# A nanobody against the iron-sulfur cluster assembly protein CyaY

One glutamate stood out on the surface of CyaY from Actinobacillus succinogenes. It projected from a helix, beside an acidic loop and a strand, and all three CDRs of the starting nanobody touched it. Every structure and binding effect described here was computed, not measured.

The target sequence: MNVAEFHQNIDQLWDSIEEQLEAQDADADCDRQGSVFTITFDDRSQIVVNKQEPLLELWLASRLGGLHFAWKNNDWVNGQGVRFWDALTEACQAHGEQVSFI

The starting nanobody: EVQLVESGGGLVQAGGSLRLFCAASGFTIGNYNTAWLRQAPGKRREWVAYISANGKILYADSVRDRFTISRDNAKNTVSLQMNSLKPEDTAIYFCAAKEARPPGSSRLSSKYPHWGQGTQVTVSS

Backbone model:
Amino acid sequence: MNVAEFHQNIDQLWDSIEEQLEAQDADADCDRQGSVFTITFDDRSQIVVNKQEPLLELWLASRLGGLHFAWKNNDWVNGQGVRFWDALTEACQAHGEQVSFI
Amino acid sequence: EVQLVESGGGLVQAGGSLRLFCAASGFTIGNYNTAWLRQAPGKRREWVAYISANGKILYADSVRDRFTISRDNAKNTVSLQMNSLKPEDTAIYFCAAKEARPPGSSRLSSKYPHWGQGTQVTVSS
């Protein structure tokens, strides 16, 4: 994955996060600024998803802590084999939103 | 003023089909993101299908390959074709709509401000 593919892939992933939250009528606000995508919940807590370009990594921070994902086999996966989408589902639940991502 | 009205609900036997309609007035449905959601007695409301203003379509896993969402801009409606219906599809079905995010805006609220009153679908075994 080159740098251009990295940005395009993550921009599409951010679009997908927004679409899935909207489809499910989630109580969440999304915001994009630079390399940072932020989900703010009703209680004002946040999930932060950001690009780490030097590492070609996707990073996720939530109440459950920080996770780092790399592109492997057409998916974002961390060192323990956890998929980004599954981690985001658990993070949203820890922030009080019962949504699931595909 | 924005209004959504669902129709097409009813009683149908398992394996049957129904088509629901969501008629919009006071706005152009093609400029809005629209979803179908359903609520069975004693259950939380769950999403079913979604169509964005630019035509992106999403389905819940439980209805994928059985339900089809579509939009008719000339009639200002969104519809839901439901095939191979099961008793577990029994619920009140709601349509909901939200204006699409303006180009260049960095923020998006995910909650729908506009809802129809719902239409009952009952699938008998």

Numbering runs sequentially along each chain, with no antibody scheme. That glutamate, target E22, took hydrogen bonds from binder N33 and Y50 and a salt bridge from binder K98. Each candidate was built on the template, meaning the best design so far, and compared with it.

## S to T at position 106

Swapping S to T at position 106, in CDR3, left predicted binding unchanged. Threonine kept a hydroxyl, and with it came the same hydrogen bond to target D31 and backbone pairing with target R32. The template stayed.

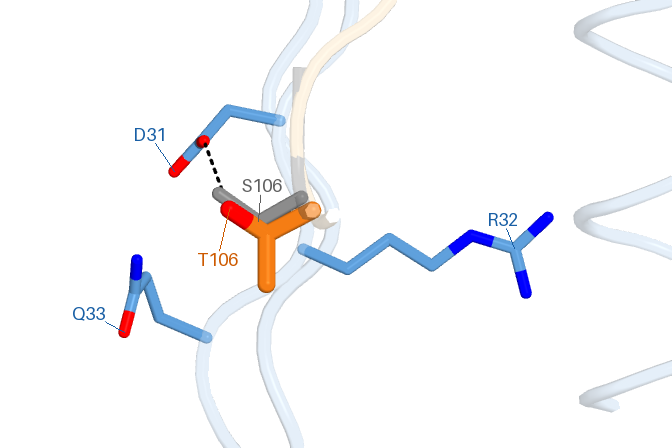
S to T at position 106, with the old side chain gray, the new one orange, and target D31, R32 and Q33 blue. In every panel, a dashed line is a polar contact in that particular model; the discussion ignores those that don't recur across predictions.

## L to M at position 108

The predicted effect of L to M at position 108, also in CDR3, was neutral. Both hydrophobic residues lay against target E18 and made a backbone hydrogen bond with target C30. Leucine remained.

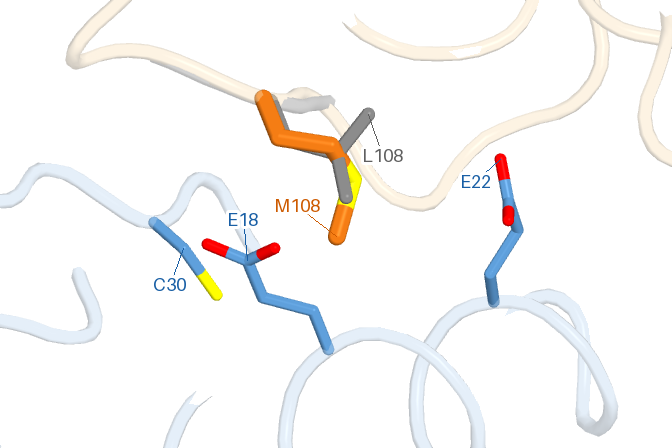
L to M at position 108, with target E18, E22 and C30.

## S to W at position 106

S to W at position 106 was predicted to weaken binding and was dropped. The backbone still paired with target R32, but the hydrogen bond to target D31 disappeared, as did binder R107's packing against that aspartate. The bulky indole probably fitted poorly beside the strand.

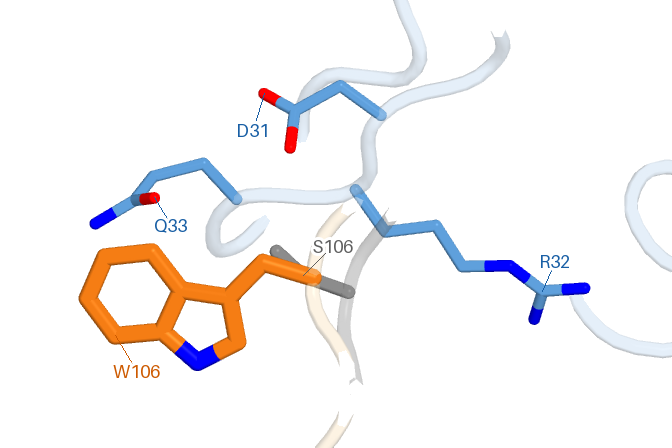
S to W at position 106, with target D31, R32 and Q33.

## K to R at position 56

In CDR2, K to R at position 56 made no appreciable difference to predicted binding. Arginine preserved the positive charge and the salt bridge to target E19, adding some packing there, while binder L58 lost touch with target Q20. The template kept lysine.

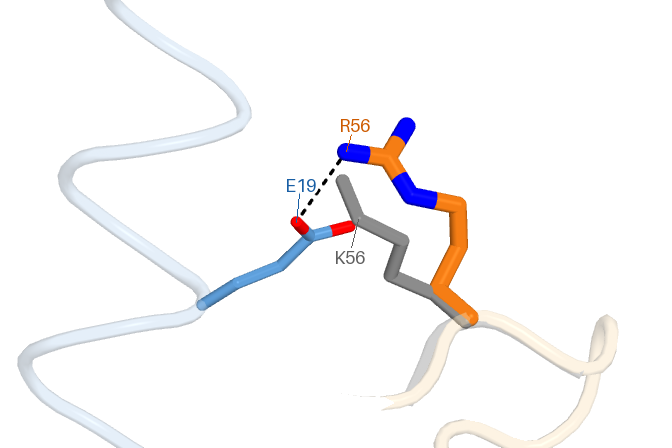
K to R at position 56, with target E19.

## S to M at position 110

Predicted binding was improved by S to M at position 110, in CDR3. Serine had rested against target L21 and A26 and hydrogen-bonded to the backbone of target A28. Methionine gave up that side-chain bond, kept the backbone pairing, and extended the packing to target E18, E22, A28 and C30.

Filling this space between helix and strand apparently outweighed losses elsewhere, including the salt bridge from binder K56 to target E19. This candidate became the template.

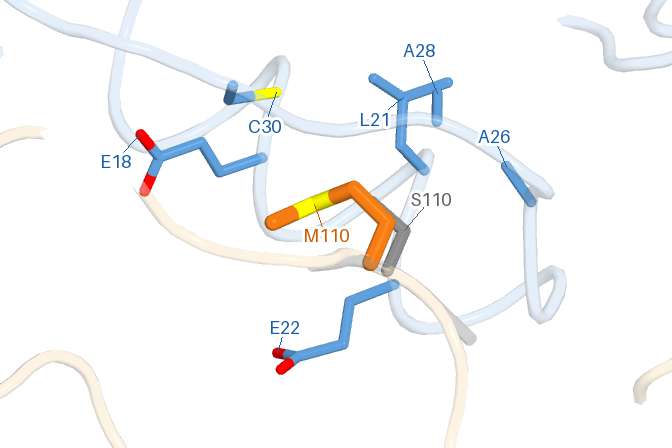
S to M at position 110, with target E18, L21, E22, A26, A28 and C30.

## K to R at position 111

With K to R at position 111, in CDR3, predicted binding was unchanged. Lysine had leaned on target D27, and arginine added salt bridges to target D27 and D29 and a hydrogen bond to the backbone of A28. Meanwhile binder R45 lost its salt bridge to target D25, so gains and losses may have cancelled. The swap was not kept.

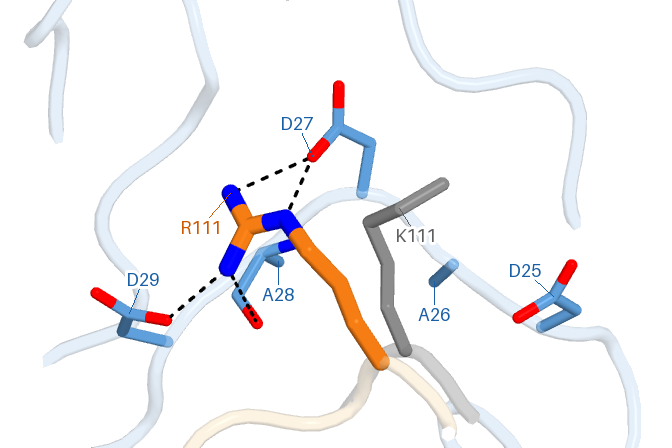
K to R at position 111, with target D25 through D29.

## K to R at position 98, L to Y at 108, M to A at 110, Y to F at 112

This candidate combined K to R at position 98, L to Y at 108, M to A at 110 and Y to F at 112, and the predicted effect was neutral. Binder A110 reached less of the target than methionine had. Binder R98 lacked the salt bridge to target E22, and binder F112 had no hydroxyl for that glutamate's backbone.

Binder Y108, however, lay against target E18 and E22 and hydrogen-bonded to the latter. That may have compensated, although these CDR3 swaps could not be judged separately. The template held.

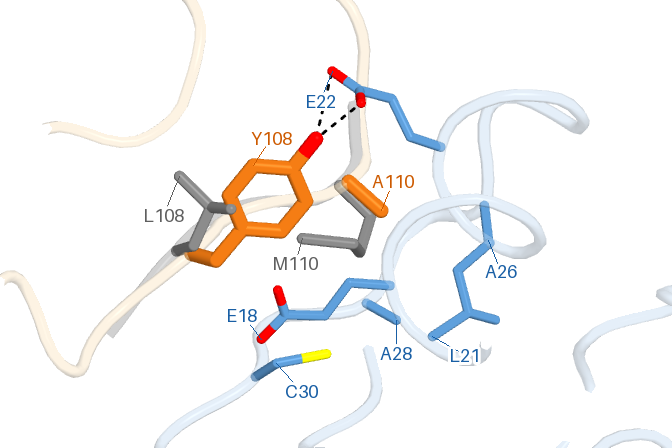
M to A at position 110 and L to Y at 108, with target E18, L21, E22, A26, A28 and C30.

## L to I at position 58, R to Q at 101, S to Y at 106, L to R at 108

Together, L to I at position 58, R to Q at 101, S to Y at 106 and L to R at 108 were predicted to destabilize the complex. The pose shifted. Binder Y106 moved among the target residues that M110 had touched, and binder R108 formed salt bridges with target D29 and D42.

In CDR2, I58 no longer reached target Q20, and Y50 let go of target E22. In CDR3, Q101 lost arginine's salt bridge to target E18. The rearrangement seemed to cost more than it returned, but no one swap could be blamed, and none went forward.

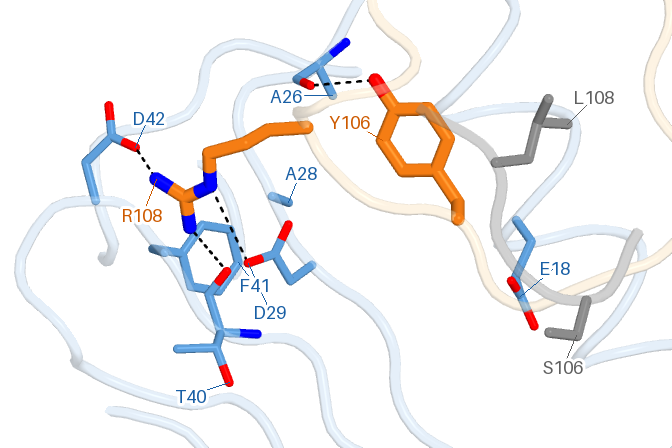
S to Y at position 106 and L to R at 108, with the old binder laid onto the new pose beside target E18, A26, A28, D29, T40 and D42.

## S to T at position 106, alongside M110

On the methionine-bearing template, S to T at position 106 again left predicted binding unchanged and was set aside. Backbone pairing with target R32 survived. This time the hydrogen bond to target D31 did not, suggesting it was dispensable, though binder K56 also regained its salt bridge to target E19.

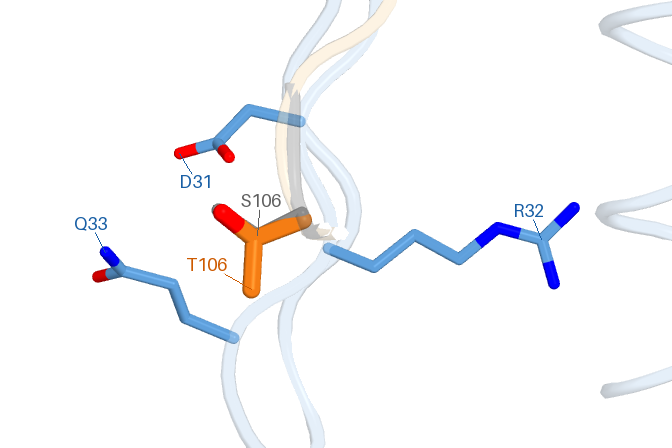
S to T at position 106, with target D31, R32 and Q33.

## P to R at position 103, S to T at 106, M to A at 110, K to R at 111

Predicted binding was reduced by the combination of P to R at position 103, S to T at 106, M to A at 110 and K to R at 111. In the binder, R103 found no lasting partner, T106 matched serine's contacts, and R111 gained a salt bridge to target D27. Binder A110 packed against only target L21 and A26.

Lost packing was a plausible cause, but removing proline could also have loosened CDR3. The template stayed as it was.

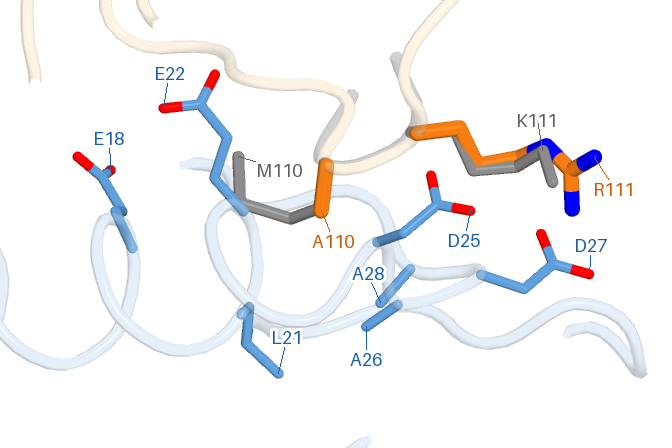
M to A at position 110 and K to R at 111, with target E18, L21, E22 and D25 through A28.

## N to D at position 54, S to T at 106, M to S at 110, Y to L at 112

N to D at position 54, S to T at 106, M to S at 110 and Y to L at 112 were jointly predicted to strengthen binding. Binder D54, in CDR2, made no persistent contact, and binder T106 kept serine's bonds. Binder S110 returned to its smaller footprint and its side-chain bond to the backbone of target A28. Binder L112 held target D25 but surrendered tyrosine's contacts with target E22.

Elsewhere, binder K56, L108 and S109 recovered interactions with target E19, E18 and D29, respectively. The contacts did not clearly explain the gain or single out a swap. All four entered the template.

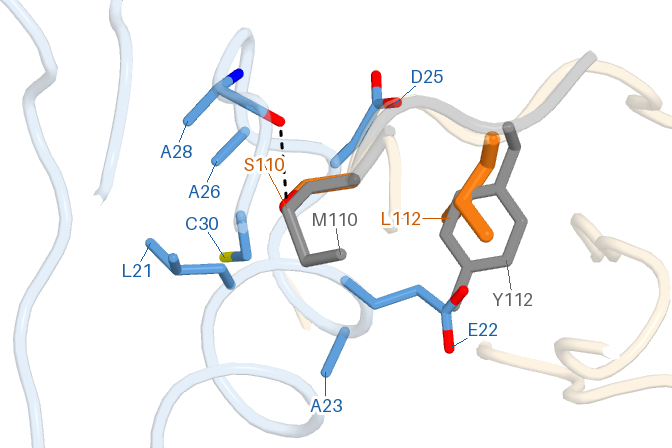
M to S at position 110 and Y to L at 112, with target L21, E22, A23, D25, A26, A28 and C30.

## L to R at position 108

On its own, L to R at position 108 had a slightly positive predicted effect. Leucine's packing against target E18 gave way to a salt bridge with target E22, while backbone pairing with target C30 persisted. A positive charge probably suited this acidic helix, although some contacts were lost, including binder T106's hydrogen bond to target D31. Arginine was carried forward.

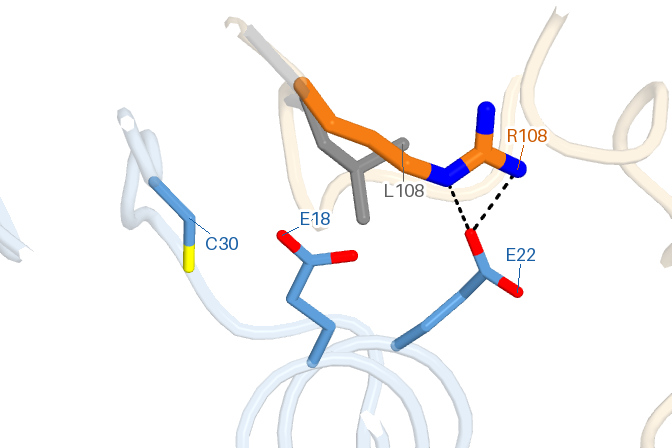
L to R at position 108, with target E18, E22 and C30.

## A to I at position 35

For A to I at position 35, in CDR1, the predicted effect was negative. Alanine had only grazed target A23, and isoleucine pressed against it. Yet binder L58 lost its packing with target E19 and Q20, as did binder K111 with target D25. The branched side chain may have nudged the helix away, and the template retained alanine.

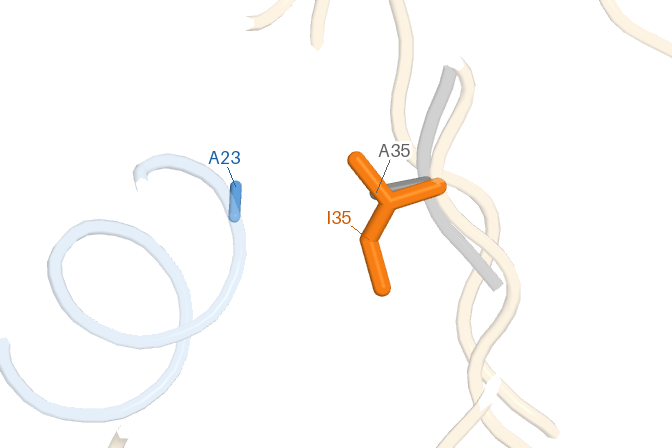
A to I at position 35, with target A23.

## R to P at position 101

R to P at position 101, in CDR3, was predicted neither to strengthen nor to weaken binding. Arginine had formed a salt bridge with target E18 while sitting near the like charge of target R32. Proline engaged neither, so an attraction and a repulsion may have vanished together. The swap was not adopted.

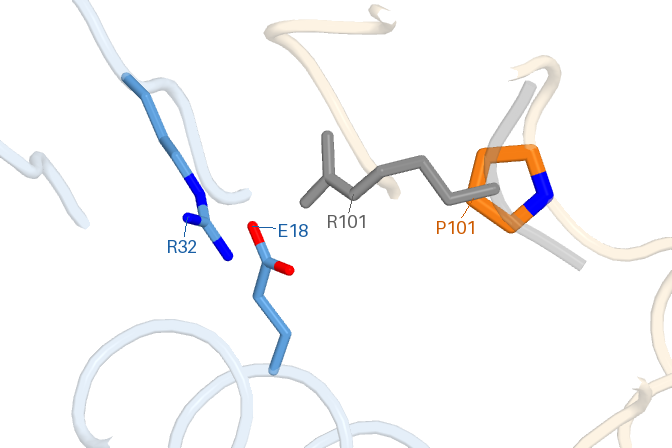
R to P at position 101, with target E18 and R32.

## The resulting design and what the predictions favored

The best design overall was the candidate made by the single swap of L to R at position 108. It also differed from the start by N to D at position 54, S to T at 106 and Y to L at 112, and its predicted binding was greatly improved over the start, with a confidently modelled interface.

Its sequence: EVQLVESGGGLVQAGGSLRLFCAASGFTIGNYNTAWLRQAPGKRREWVAYISADGKILYADSVRDRFTISRDNAKNTVSLQMNSLKPEDTAIYFCAAKEARPPGSTRRSSKLPHWGQGTQVTVSS

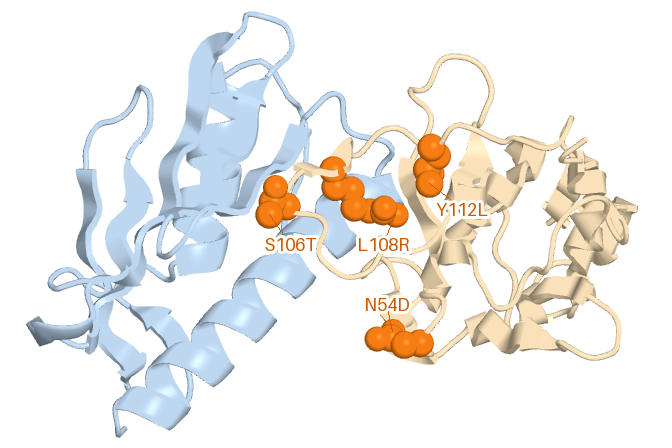
The whole final complex, with the target pale blue, the binder pale orange, and side chains that differ from the start as orange spheres.

The predictions favored a binder that met CyaY's acidic surface with hydrogen-bond donors and well-placed positive charges. Binder N33, Y50 and R108 surrounded target E22, binder K56 paired with target E19, and binder R45 and K111 paired with target D25. Hydrophobic W47, L58, L112 and W115 supplied the binder's packing against the helix and loop.

CDR3 lay along the target through backbone hydrogen bonds at binder positions 106, 108, 110 and 111. Position 106 suited a small serine or threonine, and 108 accepted leucine or methionine with a slight preference for arginine. At 110, methionine beat serine as a single swap, although the best combination carried serine.

The predictions argued against large aromatics at binder position 106, extra bulk at 35, and combinations that pulled binder Y50 off target E22. Additional salt bridges alone did not guarantee stronger predicted binding.